Side-chain preferences of a nanobody modelled against a NIL domain-containing protein

A helical glutamate stands out in the binding site of this target, a NIL domain-containing protein, where the starting nanobody's CDR2 loop surrounds it with hydrogen bonds. All structures and binding effects described here are computed estimates that await experimental confirmation.

Target sequence: MVLNIVKNNQEVSDIAGCVKEVFGNSDVSVKKDYGISVDIAVIGENGLHSLEGLKELESYFNDYDIRIW

Starting nanobody: EVQLLESGGGLVQAGDSLRLSCAASGRTSSIKIMGWFRQAPGKEREFVAAIGWRSGSTYYADSVKGRFTISRDNAKNTVYLQMNSLKPEDTAIYYCAALVSPPYSKFRNPGYYDYWGQGTQVTVSS

Predicted structure:
Amino acid sequence: MVLNIVKNNQEVSDIAGCVKEVFGNSDVSVKKDYGISVDIAVIGENGLHSLEGLKELESYFNDYDIRIW
Amino acid sequence: EVQLLESGGGLVQAGDSLRLSCAASGRTSSIKIMGWFRQAPGKEREFVAAIGWRSGSTYYADSVKGRFTISRDNAKNTVYLQMNSLKPEDTAIYYCAALVSPPYSKFRNPGYYDYWGQGTQVTVSS
Repeated sequence: MVLNIVKNNQEVSDIAGCVKEVFGNSDVSVKKDYGISVDIAVIGENGLHSLEGLKELESYFNDYDIRIW
Repeated sequence: EVQLLESGGGLVQAGDSLRLSCAASGRTSSIKIMGWFRQAPGKEREFVAAIGWRSGSTYYADSVKGRFTISRDNAKNTVYLQMNSLKPEDTAIYYCAALVSPPYSKFRNPGYYDYWGQGTQVTVSS
């Protein structure tokens, strides 16, 4: 799964850390920094756990700041 | 309903080390991020360090990187700030804070933290 997250003046390492708080059992890595947003790869999640994780992730960021590839 | 109690502050010389502790009690299961902030006289409260409660990921202000280390003991609901190579510029009241309410990614901004300790004074003389 690849997440696109709007940075909102946050550091990329902070954003990746927040993704790790939600998907701690997965391999979380920065794929590409676009300046205003960043792609974060999350490897090792299944579909059901990914949906629960995405809902939890909305509590870290605003709903409109997260997109899925 | 989270209570935070800091300890370990004091007067030290430049180059010395101190370890601050922050004991959390109450509804600690709701905590997402724990942070340390500091405030010098006449200045705004500034971010020092934070730790993700679940992952243990650590975050630092640039001014303290390499000198300060945040850590936690989940069995004791306690967070530590190890401060090495202290400078007079580190003189401040240090506050522990708990982030419980969304959005949790705003952990460098003191305005997003829900619970605060009373603070502990750290004074570094030259």

Numbering is sequential along each chain and follows no antibody scheme. The glutamate is target Glu21, held by binder Arg54 and Ser55. Binder Tyr59 lies against the same stretch of helix, while CDR3 reaches target Gln10, Glu11, Asp14, Cys18 and Ser59 to Phe61. Each trial edits the binder and is compared with the template, the best design up to that point.

Trial 1. The Lys106Arg and Arg108Ala variant is set against the template, and its predicted binding is far inferior. In the template's CDR3, Lys106 only grazes target Asn8 and Gln10, whereas Arg108 forms salt bridges with target Glu11 and Asp14. The variant has no reliable pose. Removing the charge at 108 is the likelier cause, although the edits are not separated here.

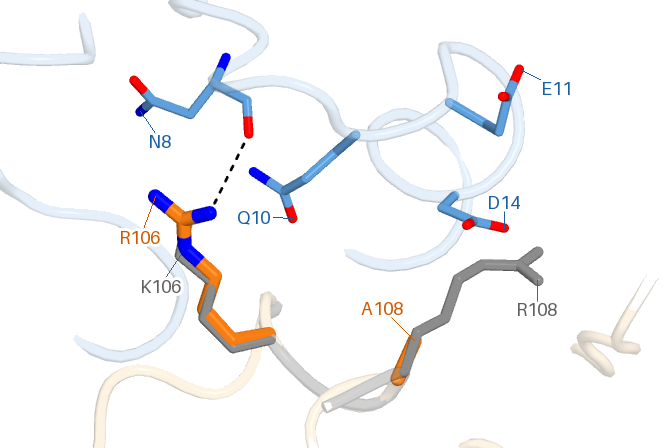
Lys106Arg and Arg108Ala are shown near target Asn8, Gln10, Glu11 and Asp14, with old side chains gray, new ones orange and target residues blue. Dashes in these pictures mark polar contacts in a single prediction; the text goes by what most predictions agree on, which may be fewer bonds.

Trial 2. If Tyr59Phe and Ser105Lys are applied, binding is expected to go down. Phe59 keeps the contacts with target Asp14 and Gly17. Lys105 gains a salt bridge to target Asp65 but gives up serine's hydrogen bonds to the target Tyr60 backbone and its contact with Phe61. Binder Arg108 also loses target Glu11. The new charge pair may not repay these losses, though the missing tyrosine hydroxyl could also contribute.

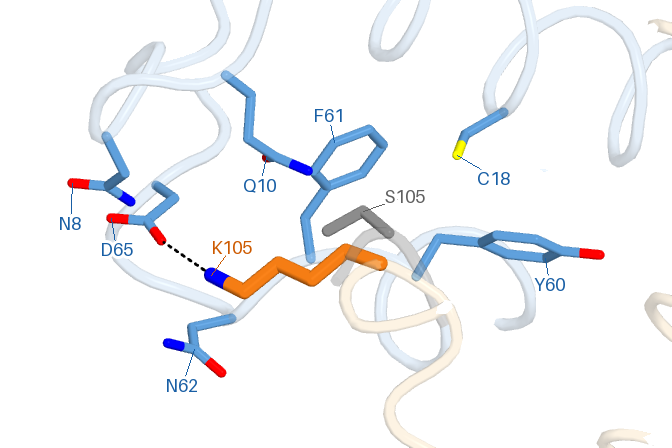
Ser105Lys is shown with target Gln10, Tyr60, Phe61 and Asp65.

Trial 3. With Ser55Thr and Arg108Asn in place, the binder plausibly binds much worse, according to the prediction. Ser55 in CDR2 hydrogen-bonds to target Glu21 and rests against Lys20. Threonine retains a hydroxyl but adds a branch, while asparagine lacks the charge with which Arg108 pairs with the target's acids. No dependable pose emerges to distinguish their effects.

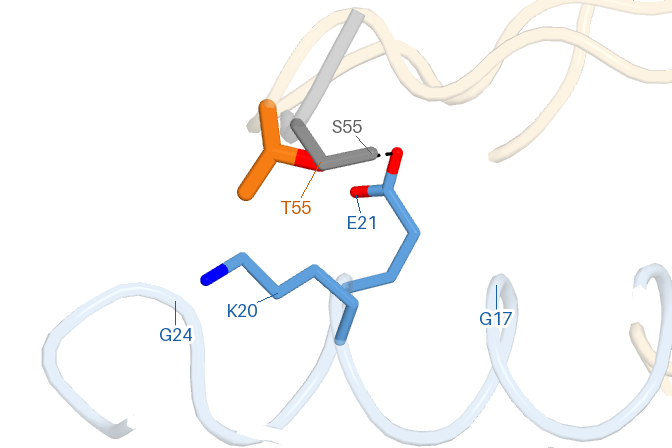
Ser55Thr is shown with target Gly17, Lys20, Glu21 and Gly24.

Trial 4. In this binder, Tyr59Val sharply reduces predicted binding. The CDR2 tyrosine lies against target Asp14 and Gly17, and the valine variant cannot be placed with confidence. Glycine leaves an exposed patch of helix that a flat ring can cover, and a short, branched side chain probably cannot reach it.

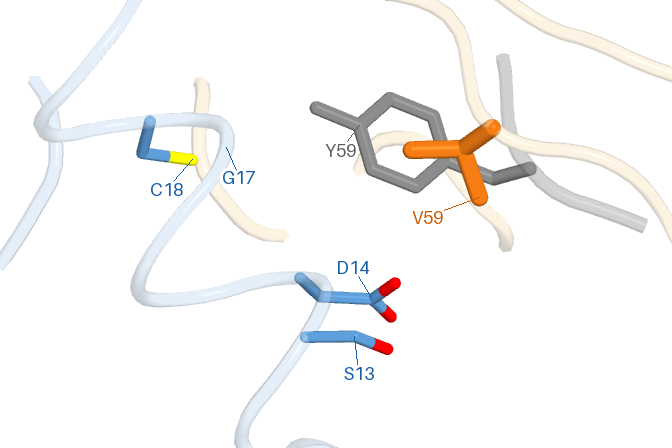
Tyr59Val is shown with target Ser13, Asp14, Gly17 and Cys18.

Trial 5. Predicted binding after Arg108Asn is much weaker. The salt bridges to target Glu11 and Asp14 give way to a model with no trustworthy pose. This edit alone is thus enough to produce a loss like that of trial 3. Together with the alanine variant, it suggests that these acids need a long, positively charged partner.

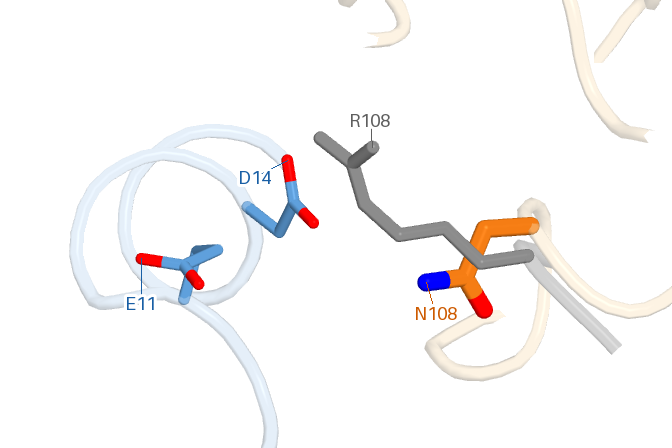
Arg108Asn is shown with target Glu11 and Asp14.

Trial 6. The Ser57Thr and Lys106Phe variant proves superior to the template in modelled binding. Phe106 settles against target Asn8 and Gln10, which lysine only brushed, while Thr57 in CDR2, like the serine, makes only marginal contact near target Gly17 and Glu21. An aromatic face lying against amide side chains is a plausible source of the gain, but neither edit is tested alone. Both enter the template.

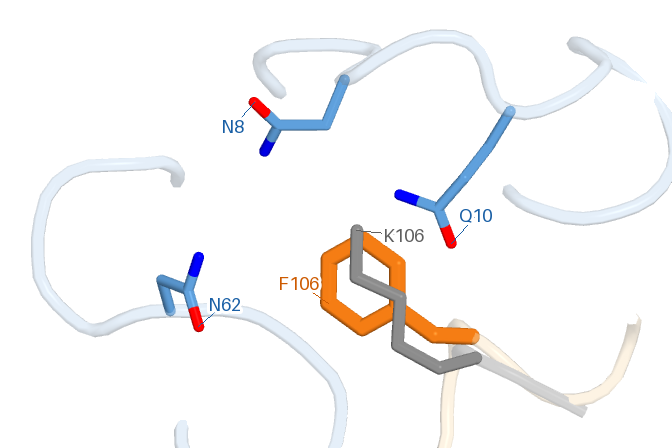
Lys106Phe is shown with target Asn8, Gln10 and Asn62.

Trial 7. If Tyr104Phe is applied, computed binding stays about flat. Either CDR3 residue rests against target Ser59 and Tyr60 and hydrogen-bonds to them backbone to backbone. The hydroxyl appears to add little, and the template keeps tyrosine.

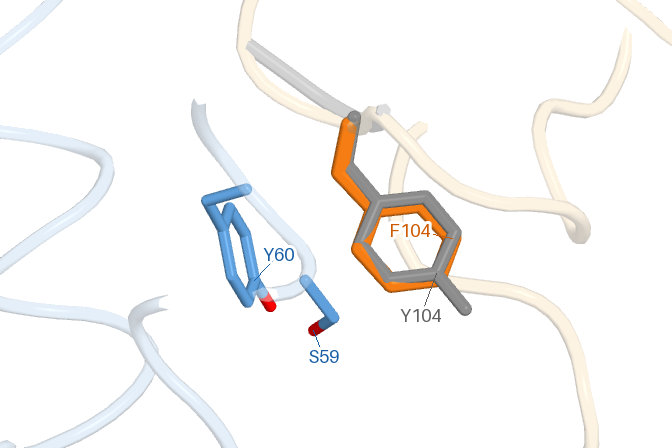
Tyr104Phe is shown with target Ser59 and Tyr60.

Trial 8. With Ser55Asn in place, the binder is predicted to bind better. Serine's side chain hydrogen-bonds to the target Glu21 side chain, whereas asparagine's reaches that residue's backbone. Binder Arg54 loses its own bond to that backbone, but the main chain at binder Trp53 and Gly56 now engages Glu21, and Lys32 in CDR1 gains a salt bridge to target Glu56. The amide seems to seat the whole loop more favorably, and the edit is carried forward.

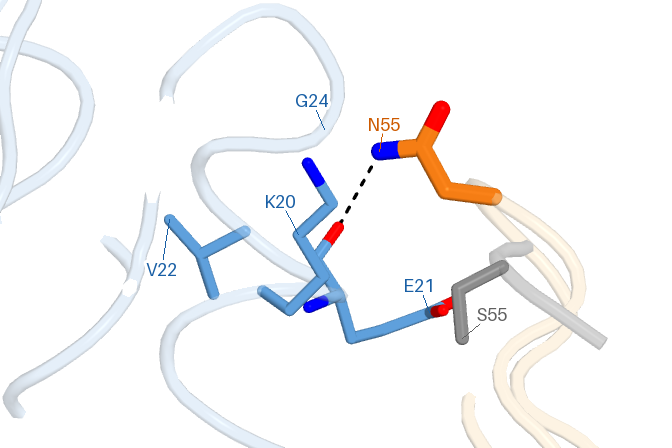
Ser55Asn is shown with target Lys20, Glu21, Val22 and Gly24.

Trial 9. In this binder, Trp53Leu boosts predicted binding. Both residues hydrogen-bond to target Glu21 through the main chain, so their own contacts do not explain the gain. Nearby, binder Arg54 gains contact with Glu21 and a salt bridge to target Glu52, and Asn55 meets target Gly24. The smaller side chain may let CDR2 settle closer. Leu53 joins the template.

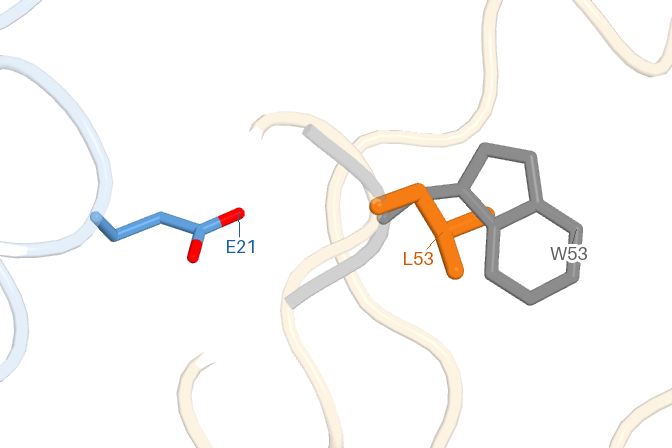
Trp53Leu is shown with target Glu21.

Trial 10. Computed binding after Pro103Thr and Phe106Ser is far weaker. Pro103 rests against target Phe61, and Phe106 against target Asn8, Gln10 and Asn62, but neither replacement holds a lasting contact. The pose shifts, with binder Pro102 and Tyr104 leaving target Ser59 and Tyr104 moving toward target Val6, Gln10 and Ile15. Exchanging both rings for small polar groups probably unseats CDR3, though the share of each edit is unknown.

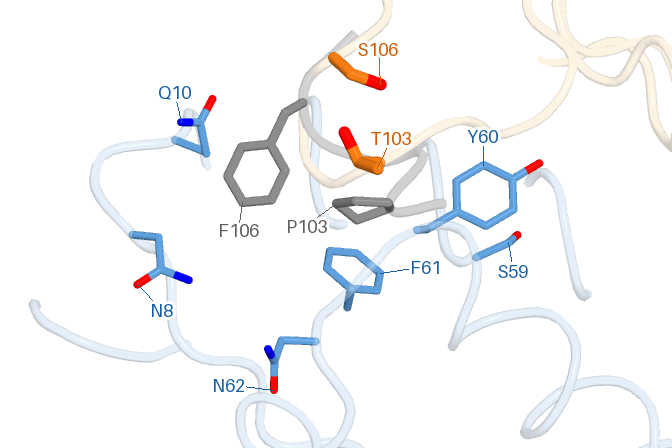
Pro103Thr and Phe106Ser are shown with target Asn8, Gln10, Phe61 and Asn62.

Trial 11. The Lys32Phe and Tyr59His variant is compared with the template, and its predicted binding is greatly inferior. Phe32 forfeits the salt bridge to target Glu56 and only skims target Tyr60. His59 still covers target Gly17 but lacks the hydrogen bonds that Tyr59 makes in this template to the backbone of Gly17 and Cys18. Binder Arg54 also switches from target Glu52 to Glu56. Either edit, or both, could account for the decline.

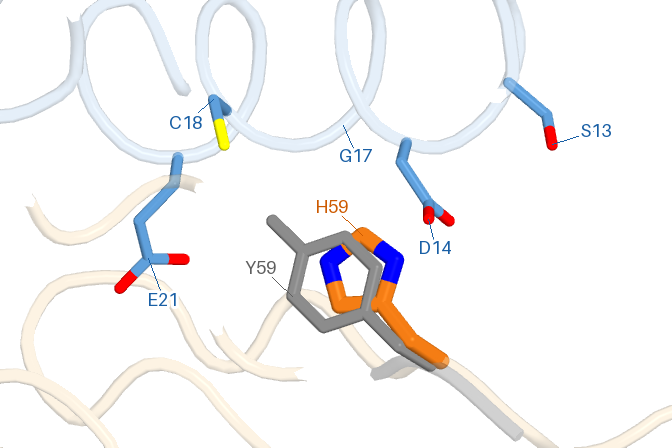
Tyr59His is shown with target Asp14, Gly17, Cys18 and Glu21.

Trial 12. If Asn55Tyr is applied, binding is expected to fall. Tyrosine adds contact with target Val22 but loses the amide's hydrogen bond to the target Glu21 backbone. Neighboring binder Arg54 loses its packing against both residues and its bond to the Val22 backbone. The ring seems to crowd out its neighbor, so added bulk brings no net benefit.

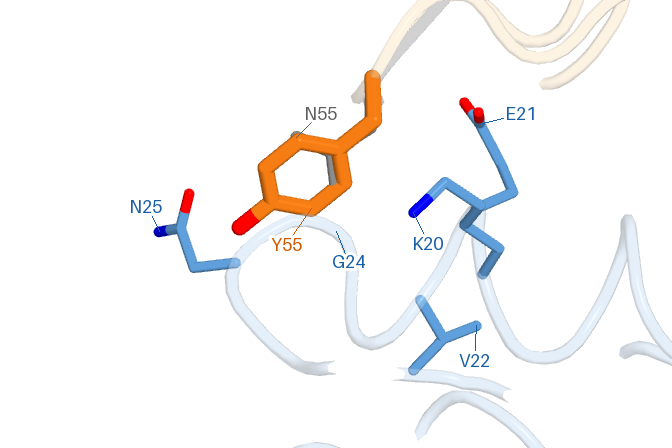
Asn55Tyr is shown with target Glu21, Val22 and Gly24.

Trial 13. With Arg54Pro and Tyr104Val in place, the model indicates much poorer binding. Arg54 hydrogen-bonds to target Glu21 and Val22 and pairs with Glu52. Proline, which has neither a charge nor a backbone NH, makes only glancing contact, and binder Leu53 also loses its bond to Glu21. Val104 keeps the backbone pairing but no longer packs against target Ser59. The larger disruption lies in CDR2, although the edits are not isolated.

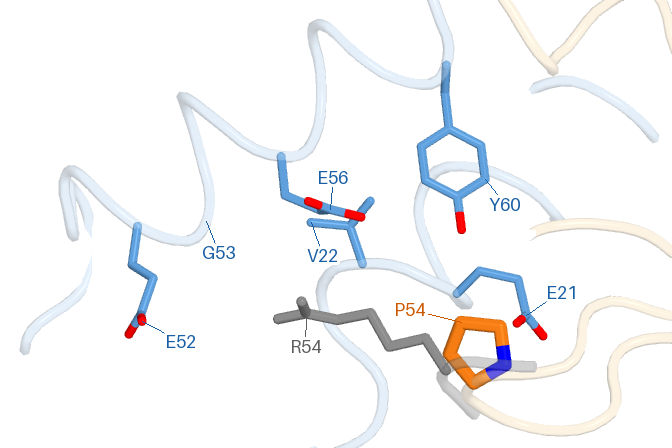
Arg54Pro is shown with target Glu21, Val22, Glu52 and Glu56.

Trial 14. In this binder, Pro103Asp greatly reduces modelled binding. Proline's contact with target Phe61 becomes a faint touch along target Ser59 to Asn62. Binder Pro102 loses target Ser59, and Phe106 loses target Asn8. Proline probably both stiffens CDR3 and offers a nonpolar surface to Phe61, roles that neither aspartate here nor threonine in trial 10 appears to fill.

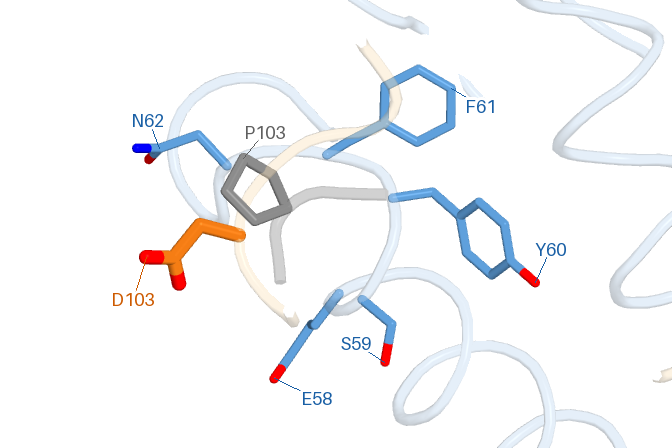
Pro103Asp is shown with target Ser59, Tyr60, Phe61 and Asn62.

Trial 15. Predicted binding after Asn55Ser is much weaker. The restored serine bonds to the target Glu21 side chain in place of its backbone and loses contact with target Gly24. Binder Leu53 loses its bond to Glu21, and Arg54 pairs with target Glu56 while binder Lys32 loses it. This largely reverses trial 8 and supports the inference that asparagine organizes the contacts around it.

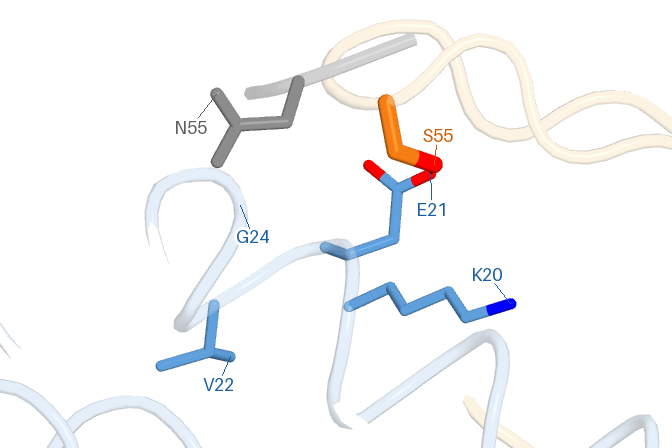
Asn55Ser is shown with target Lys20, Glu21, Val22 and Gly24.

Trial 16. The Tyr104Phe variant, made on the current template, is about indistinguishable from it in predicted binding. Packing and backbone hydrogen bonds with target Ser59 and Tyr60 are again preserved. The hydroxyl still seems dispensable after the CDR2 changes, and tyrosine stays.

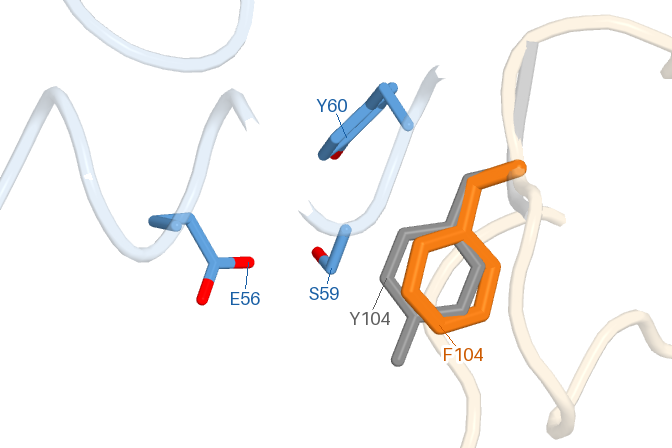
Tyr104Phe is shown with target Glu56, Ser59 and Tyr60.

Trial 17. If Tyr59Asp is applied, computed binding drops steeply. Tyrosine covers target Gly17 and hydrogen-bonds to the backbone of Gly17 and Cys18, while the aspartate variant yields no reliable pose. Like valine, aspartate is probably too short, and it also brings negative charge near target Asp14 and Glu21.

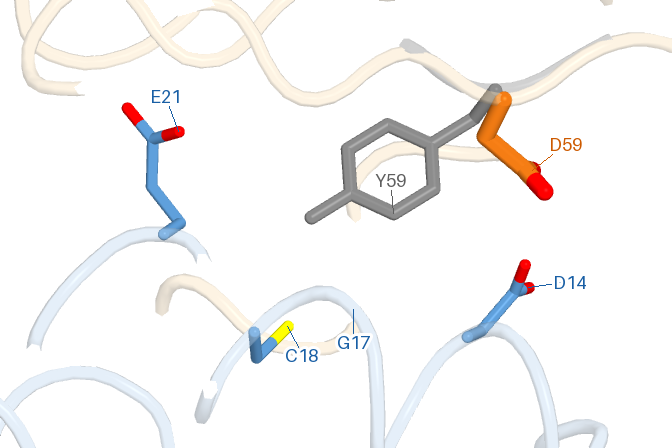
Tyr59Asp, laid onto the earlier design's pose, is shown with target Asp14, Gly17, Cys18 and Glu21.

The best design overall is the template from trial 9, carrying Trp53Leu, Ser55Asn, Ser57Thr and Lys106Phe. It is predicted to bind far better than the starting nanobody, and its interface is modelled with confidence.

Final nanobody: EVQLLESGGGLVQAGDSLRLSCAASGRTSSIKIMGWFRQAPGKEREFVAAIGLRNGTTYYADSVKGRFTISRDNAKNTVYLQMNSLKPEDTAIYYCAALVSPPYSFFRNPGYYDYWGQGTQVTVSS

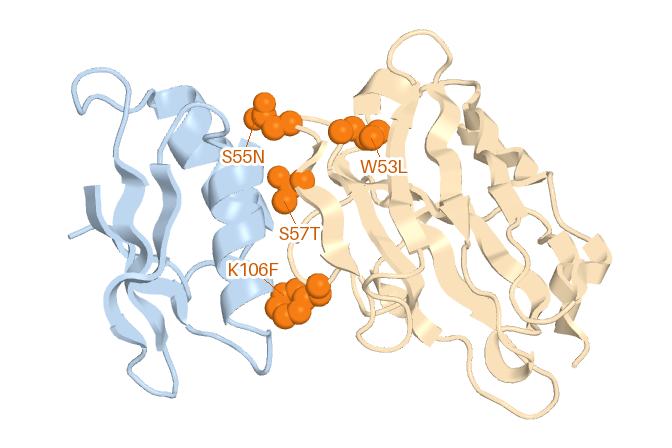
The final complex is shown with the target pale blue, the binder pale orange and the side chains that differ from the start as orange spheres.

The predictions favor a binder that wraps target Glu21 in hydrogen bonds, largely from the main chain of binder residues 53 to 57. Asparagine is preferred at 55 over serine or tyrosine, and leucine at 53 over tryptophan. Thr57 also bonds to Glu21 in the final model, though its separate value is untested. Binder position 59 favors tyrosine, which covers target Gly17 and reaches the helix backbone.

The target's other acids favor positive partners. Binder Arg108 at target Glu11 and Asp14 is the best supported, while the evidence for Arg54 at Glu52 and Lys32 at Glu56 comes from paired edits. In CDR3, the models favor proline at 103 against target Phe61 and accept tyrosine or phenylalanine at 104, where the backbone pairs with target Ser59 and Tyr60. Less directly, they support a small hydrogen-bonding serine at 105 and an aromatic ring at 106 over target Asn8, Gln10 and Asn62. The changes they most clearly disfavor are removing the charge at 108, placing short side chains at 59, putting aspartate at 103, and either shrinking or enlarging Asn55.